# Fitting a helical minibinder to a Gluconobacter phosphoribosyltransferase domain

A tryptophan, with its broad aromatic ring, is the most distinctive residue of this site on a phosphoribosyltransferase domain-containing protein from Gluconobacter. Around it, helices and loops present both greasy and charged side chains.

The target sequence: MVCVSCEARPPVWSQARAAFEYDEWSRKLILPLKYADRTENARVLAKFMITAGHDILQDADIIVPVPLHRRKLWSRRYNQAALLGRLIAKKSGKAFVPDALQRTRSTQPLARLSPKERLEQVEGVFCVRSRSAPHMRGRNIVLVDDVLTTGVTATYCAKALLEIGASSVNILVAARAGNADEDDHSFLKE

The starting minibinder, 66 residues long: QEEYSIAELLLEVIYQIQELKRQAKKAKDSGDFEQYASSEKKLKKQIKKFEKILKKLYPEFAEEND

In silico complex, binder last:
Amino acid sequence: MVCVSCEARPPVWSQARAAFEYDEWSRKLILPLKYADRTENARVLAKFMITAGHDILQDADIIVPVPLHRRKLWSRRYNQAALLGRLIAKKSGKAFVPDALQRTRSTQPLARLSPKERLEQVEGVFCVRSRSAPHMRGRNIVLVDDVLTTGVTATYCAKALLEIGASSVNILVAARAGNADEDDHSFLKE
Amino acid sequence: QEEYSIAELLLEVIYQIQELKRQAKKAKDSGDFEQYASSEKKLKKQIKKFEKILKKLYPEFAEEND
Repeated sequence: MVCVSCEARPPVWSQARAAFEYDEWSRKLILPLKYADRTENARVLAKFMITAGHDILQDADIIVPVPLHRRKLWSRRYNQAALLGRLIAKKSGKAFVPDALQRTRSTQPLARLSPKERLEQVEGVFCVRSRSAPHMRGRNIVLVDDVLTTGVTATYCAKALLEIGASSVNILVAARAGNADEDDHSFLKE
Repeated sequence: QEEYSIAELLLEVIYQIQELKRQAKKAKDSGDFEQYASSEKKLKKQIKKFEKILKKLYPEFAEEND
């Protein structure tokens, strides 16, 4: 029996791991990483992520970061996911492919797109770069990001990797928000 | 070599805060008032520790808590 209201989007990835819950306390650390000392704080955060993702990293062949910078501020020079992914790959002894994924964009004005196509442009659609695709086939991939919220970005990235022949996609993030807790037992987590 | 850093200490304290919040909620839901009180006391202590470390490491962000 399928759960009618558990998830709005079924995940295509195998497993997800997070070092922290995303809350008022972890947000204060993630925010300083963005604006302050990115290098040292990223190294410490990567260590916590490796611990949380130990099982999925053991079987991983390739670390791939989410390529999309978050549209919060004007700065697009710094990709936190790529920095974390590089550090995790170095420490875990895994291959790192920072530009495997790219954002797909429409060549038509938004007004000419269908409602589905408009949603895809806002939500983000990704593909694997053609020169990277042969290296991904048959591989176990860990996708790295800083925060997992609704899982929409992760879903599109994982879908693109699986479509070109990756054996598995697992998700590793610094923090995740609860996205299935809609009943009155928010304290009970299974 | 892995040296203990202020950032590492801050992340450890955040981990403890999140764990104590879970313990307190579990105790409250099960009616274990002694465990609830103990967890809440420990939680307050860790929050003060977090605030002290945050103020030392990132003074500009710590002032937002006041």

Nothing here is measured in a laboratory: all structures and effects on binding are computed. Each trial makes one or more swaps in the binder and is compared with the best design so far, called the reference. The first reference is the starting design, which has no reliable placement on the target.

## p.Lys44Arg

What does p.Lys44Arg do in the binder's second helix? Predicted affinity is about the same. Arginine keeps the positive charge, and the binder's placement remains uncertain.

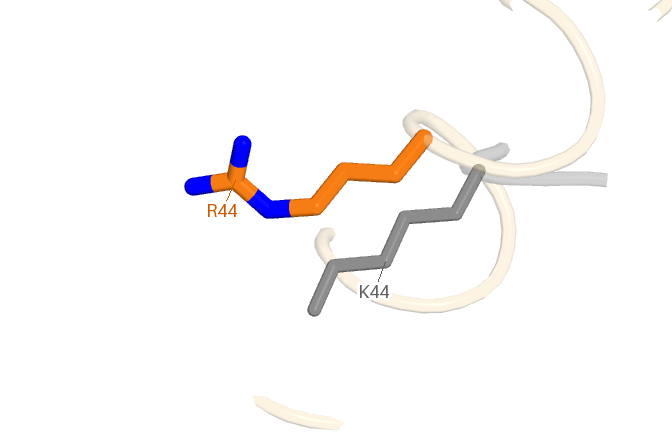
The p.Lys44Arg swap, with no target residue near enough to draw; close-ups show old side chains gray, new ones orange and target residues blue. Only one of the repeated predictions is pictured each time, with dashes for its possible hydrogen bonds; a bond that most other predictions lack is treated as absent in the text.

## p.Asp29Gln

Does removing a negative charge from the first helix with p.Asp29Gln matter? Predicted affinity hardly moves. Neither version docks convincingly, so there are no contacts to compare.

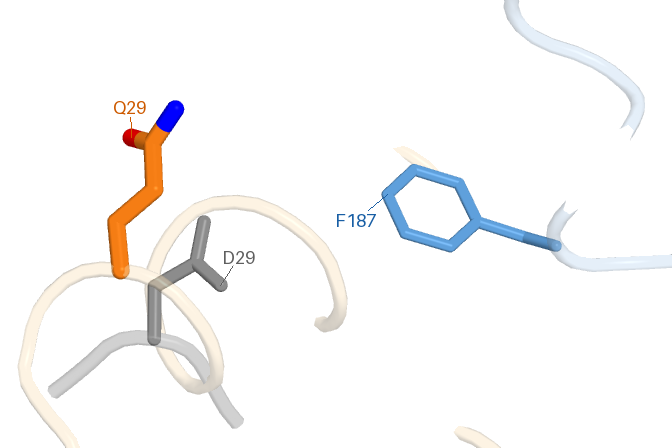
The p.Asp29Gln swap with target Phe187.

## p.Lys25Arg

How does p.Lys25Arg, also in the first helix, fare? It leaves predicted affinity essentially unchanged. The arginine grazes target Glu182, but opposite charges meeting so lightly apparently add little.

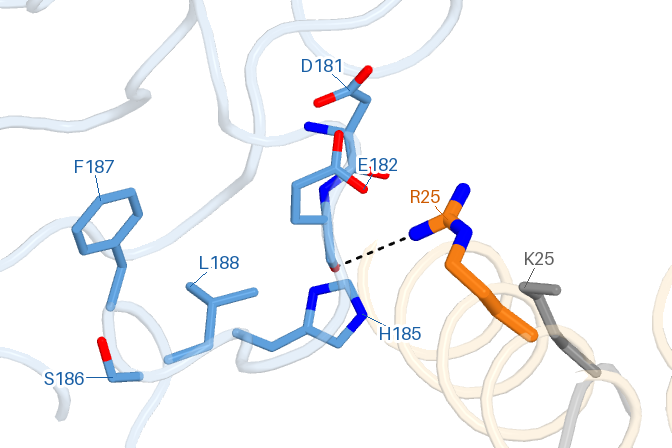
The p.Lys25Arg swap with target residues including Glu182 and Phe187.

## p.Lys25Leu/p.Ala27Val

What if p.Lys25Leu/p.Ala27Val makes this stretch greasier? Predicted affinity holds steady, and the binder still has no dependable position.

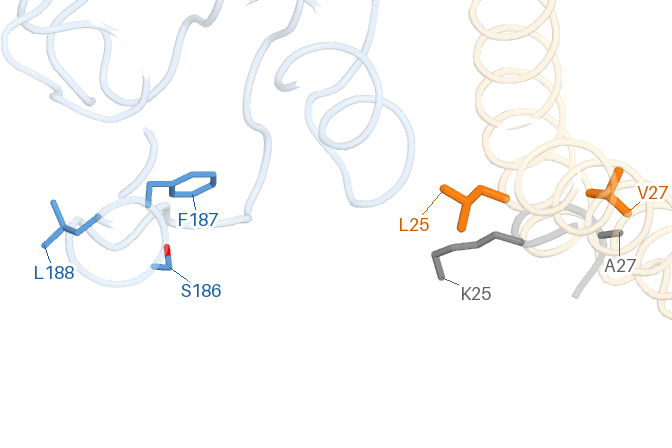
The p.Lys25Leu swap, made with p.Ala27Val, and target Ser186, Phe187 and Leu188.

## p.Ala24Gln/p.Asp29Asn

And if p.Ala24Gln/p.Asp29Asn puts amides there? No real change in affinity is predicted. Amides can donate and accept hydrogen bonds, but no reliable docking emerges to show partners.

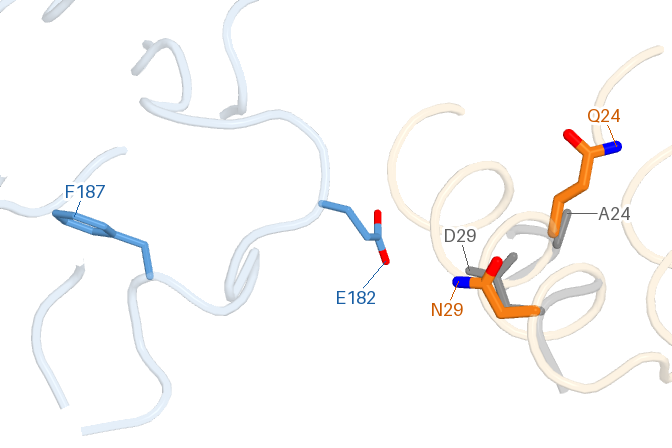
The p.Ala24Gln/p.Asp29Asn swaps with target Glu182 and Phe187.

## p.Lys21His

What follows when p.Lys21His puts a ring in the first helix? Predicted affinity stays level. The placement is too uncertain to assign contacts to either side chain.

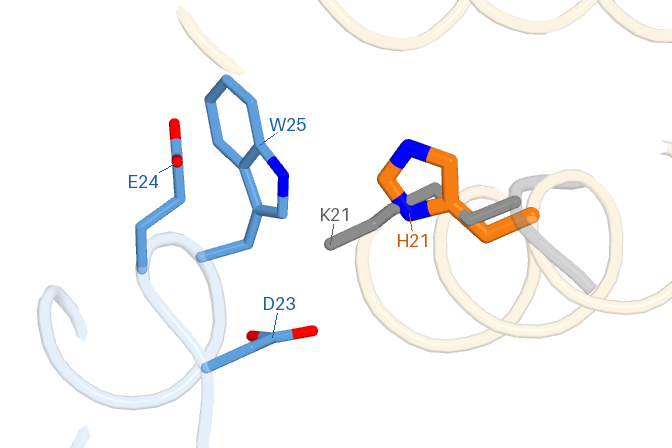
The p.Lys21His swap with target Asp23, Glu24 and Trp25.

## p.Glu8Leu/p.Ala27Ile

How do the hydrophobic swaps p.Glu8Leu/p.Ala27Ile affect the first helix's binding? Predicted affinity is much as before. Again, added grease brings no settled docking.

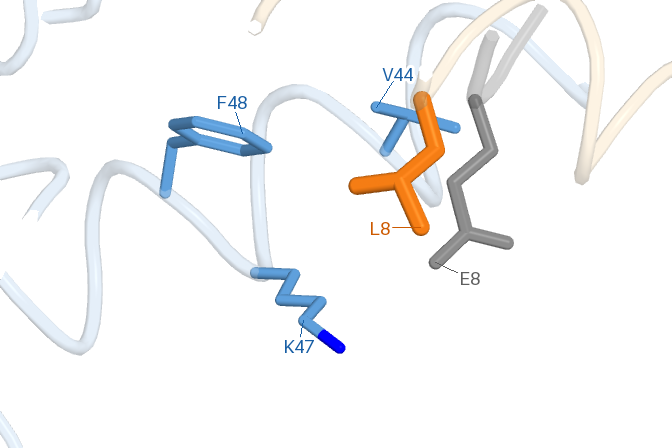
The p.Glu8Leu swap with target Val44, Lys47 and Phe48.

## p.Glu8Asp/p.Phe50Arg

What comes of p.Glu8Asp/p.Phe50Arg, one swap in each helix? Predicted affinity decreases. The pair shortens an acid and replaces an aromatic ring with a charge, but without a trustworthy placement, contacts cannot explain the loss. The starting design remains the reference.

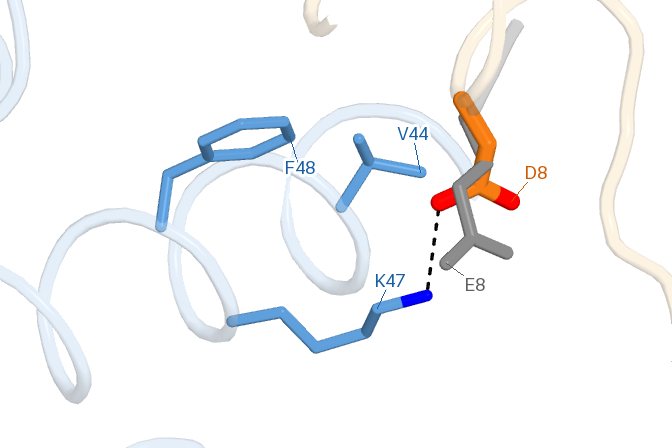
The p.Glu8Asp swap with target Val44, Lys47 and Phe48.

## p.Leu54Tyr

What does p.Leu54Tyr do late in the second helix? It is predicted to stabilize the complex greatly. Where the leucine version had no settled position, binder Tyr54 rests against target Lys28 and hydrogen-bonds to its backbone.

Tyrosine offers a flat ring for packing and a hydroxyl that leucine lacks. Because hydrogen bonds are directional, this combination probably helps fix the binder's orientation. This design becomes the reference.

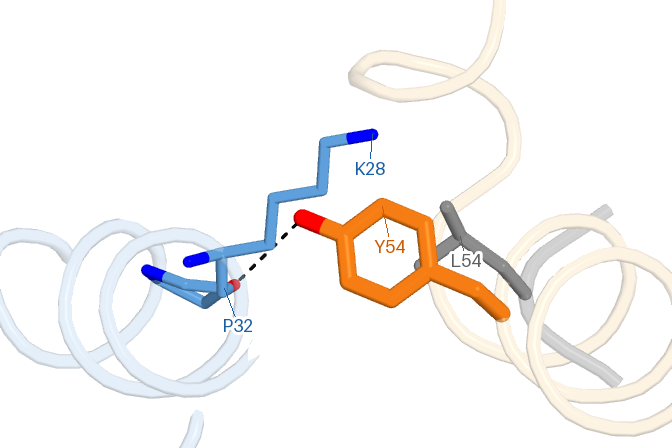
The p.Leu54Tyr swap with target Lys28 and Pro32.

## p.Ile47Ser/p.Phe50Met

How does the second helix take p.Ile47Ser/p.Phe50Met? Predicted affinity is far lower. Binder Ile47 packed against target Trp25, which serine only brushes. Binder Phe50 lay against both Trp25 and Lys28 of the target, while methionine keeps only Trp25.

Binder Glu51 gains contact with that tryptophan, evidently without compensating. The target's ring seems to need bulky nonpolar cover, though the loss cannot be assigned to either swap alone. Both are dropped.

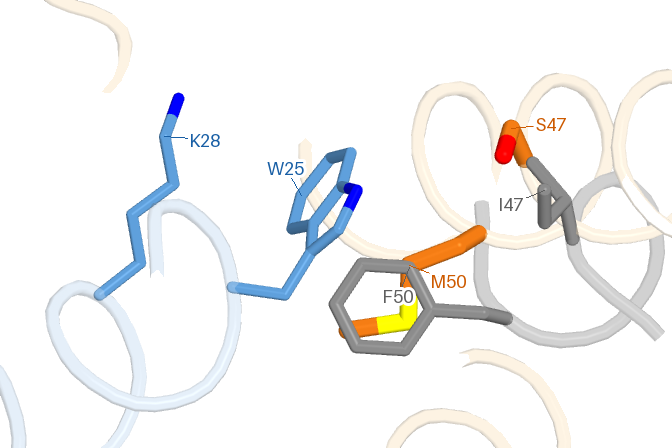
The p.Ile47Ser/p.Phe50Met swaps with target Trp25 and Lys28.

## p.Ala7Leu/p.Ile14Val

What happens when p.Ala7Leu/p.Ile14Val enlarges one first-helix side chain and trims another? Predicted affinity increases. Binder Ala7 scarcely reached target Asn41 and Val44, whereas leucine packs against both and against Glu40. Binder Val14 keeps isoleucine's contacts with target Phe20, Trp25 and Leu29, and adds Ser26.

Binder Leu10 also gains contact with target Leu29, and binder Lys21 with target Trp25. The pair may let the whole helix sit more snugly. Both swaps enter the reference.

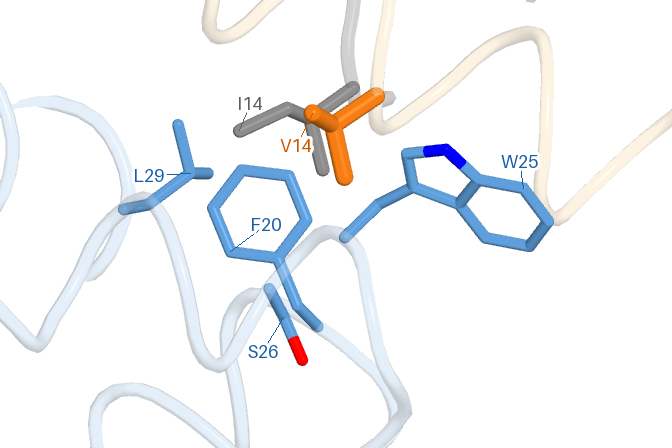
The p.Ile14Val swap with target Phe20, Trp25, Ser26 and Leu29.

## p.Glu3Arg

Does reversing a charge at the start of the first helix with p.Glu3Arg matter? Predicted affinity is about unchanged. A faint contact with target Arg38 gives way to a faint one with target Glu40. Binder Lys21 and Phe61 lose their packing on target Trp25 and Leu31, respectively, with no evident net cost. The swap is not kept.

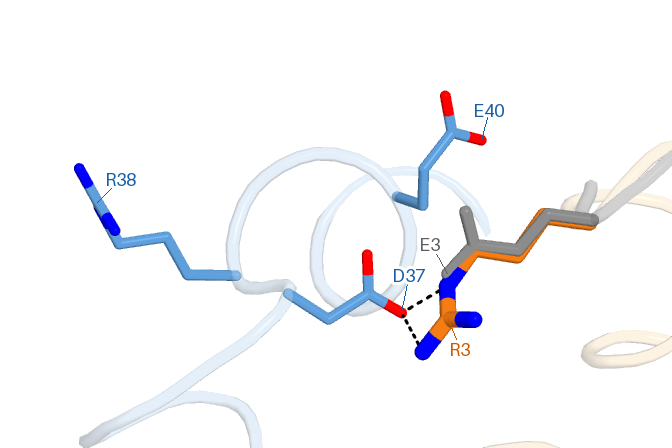
The p.Glu3Arg swap with target Asp37, Arg38 and Glu40.

## p.Lys25Arg in the docked binder

Does p.Lys25Arg behave differently now that the binder has a defined position? Predicted affinity again stays put. Neither side chain holds a lasting contact with the target, so the position appears to lie outside the interface.

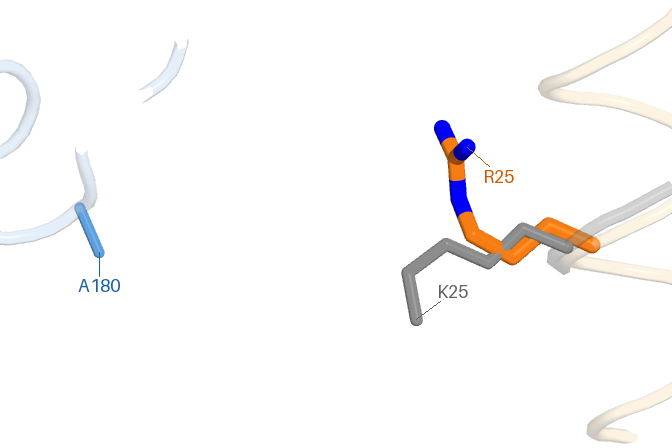
The p.Lys25Arg swap with target Ala180.

## p.Tyr4Trp/p.Glu12Gln

What about a larger ring and a neutralized acid in the first helix, p.Tyr4Trp/p.Glu12Gln? The effect on predicted affinity is negligible. Tryptophan keeps tyrosine's contact with target Val44 and adds Arg43, while glutamine leans on target Phe48 just as glutamate did. An extra contact need not mean a gain, and the reference stands.

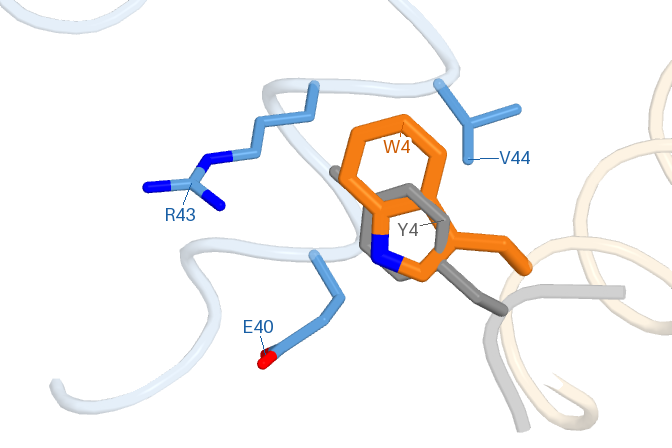
The p.Tyr4Trp swap with target Glu40, Arg43 and Val44.

## p.Tyr15Leu/p.Lys21Ile

How do two aliphatic side chains in the first helix, p.Tyr15Leu/p.Lys21Ile, perform? Predicted affinity is higher. Binder Tyr15 only skimmed target Phe20, but leucine packs against both Phe20 and Phe48. Binder Ile21 keeps lysine's contact with target Trp25 while giving up a salt bridge to target Asp23.

Nonpolar packing on these rings plausibly outweighs an ion pair that must compete with water, although the swaps' separate shares are unknown. Both are carried forward.

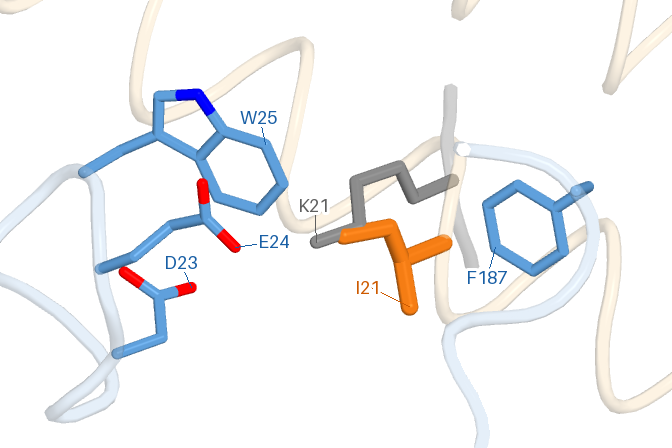
The p.Lys21Ile swap with target Asp23, Glu24, Trp25 and Phe187.

## p.Ile21Leu/p.Leu57Phe

What results from p.Ile21Leu/p.Leu57Phe, which keeps a position in each helix hydrophobic? The pair is predicted to destabilize the complex. Isoleucine's packing on target Trp25 fades to leucine's light touches on Trp25 and Phe187. Binder Leu57 grazed target Arg38, and phenylalanine finds no steady partner.

Elsewhere, binder Leu11 loses target Val44 and Leu45, and binder Leu7 trades target Glu40 for Leu33. Binder Val14 and Phe50 gain target Ser26 and Leu29, respectively, apparently without making up the difference. Shape seems to matter as well as greasiness, and neither swap is kept.

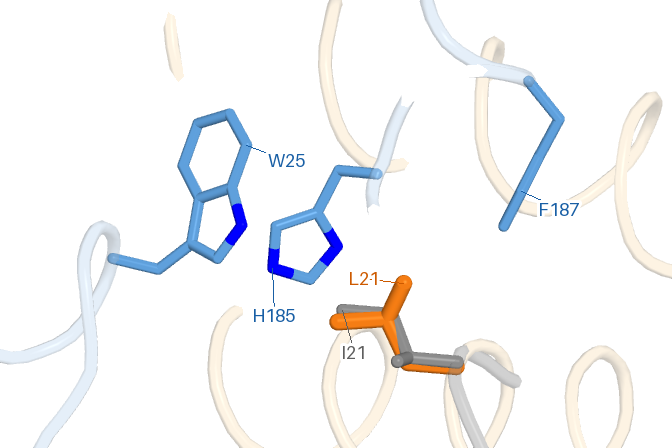
The p.Ile21Leu swap with target Trp25, His185 and Phe187.

## p.Tyr58Leu

What does p.Tyr58Leu do in the loop after the second helix? Predicted affinity decreases. Binder Tyr58 packed against target Pro32, Arg38 and Asn41 and hydrogen-bonded to Asn41, while leucine sustains none of this.

The binder shifts: its Tyr4 leaves target Arg43 and Val44, and its Leu7 leaves target Glu40. New contacts form with target Ser26 and Leu29, but the ring and hydroxyl appear to have anchored this end. The tyrosine stays.

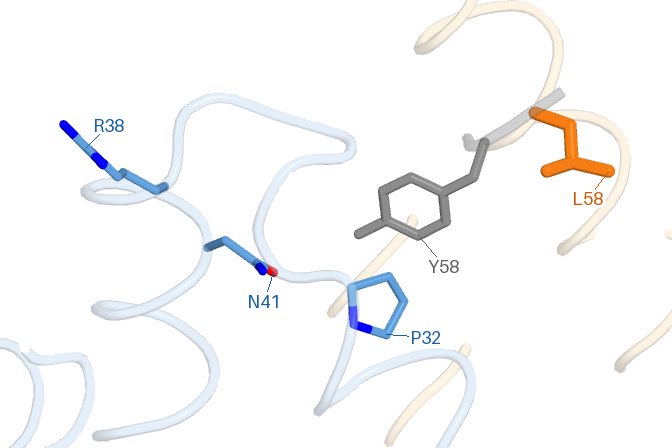
The p.Tyr58Leu swap with target Pro32, Arg38 and Asn41.

## What this target wants

The best design carries p.Ala7Leu/p.Ile14Val/p.Tyr15Leu/p.Lys21Ile/p.Leu54Tyr. Its predicted affinity is far higher than the starting design's, and its interface is modelled with confidence.

Its sequence: QEEYSILELLLEVVLQIQELIRQAKKAKDSGDFEQYASSEKKLKKQIKKFEKIYKKLYPEFAEEND

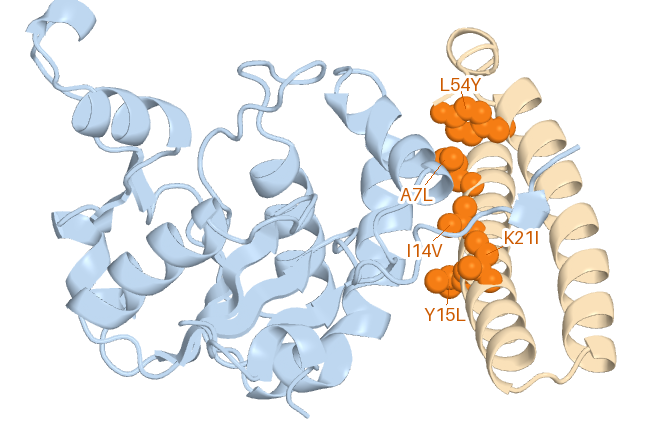
The final complex, with the target pale blue, the binder pale orange and side chains that differ from the start as orange spheres.

The predictions favor an aliphatic face on the binder's first helix. Its Leu7, Leu10, Leu11, Val14 and Leu15 cover a target patch built around Phe20, Leu29, Val44, Leu45 and Phe48. Target Trp25 is best surrounded by nonpolar side chains, here binder Val14, Ile17, Ile21, Ile47 and Phe50.

They also favor tyrosines at binder positions 54 and 58, which combine packing with hydrogen bonds to the target's Lys28 backbone and Asn41. Beside them, binder Phe61 rests on target Leu31, Pro32 and Tyr35. Polar contacts complete the modelled interface, though none is tested alone: binder Gln18 hydrogen-bonds to the target's Glu21 backbone and Asp23, and binder Glu8, Arg22 and Glu60 form salt bridges with target Lys47, Glu21 and Arg38, respectively.

The predictions argue against leucine at binder position 54 or 58. Judging from paired swaps, they also discourage thinning the cover on target Trp25 or replacing the binder's Phe50. Swaps at binder positions 3 and 25, which have little hold on the target, are predicted to offer little.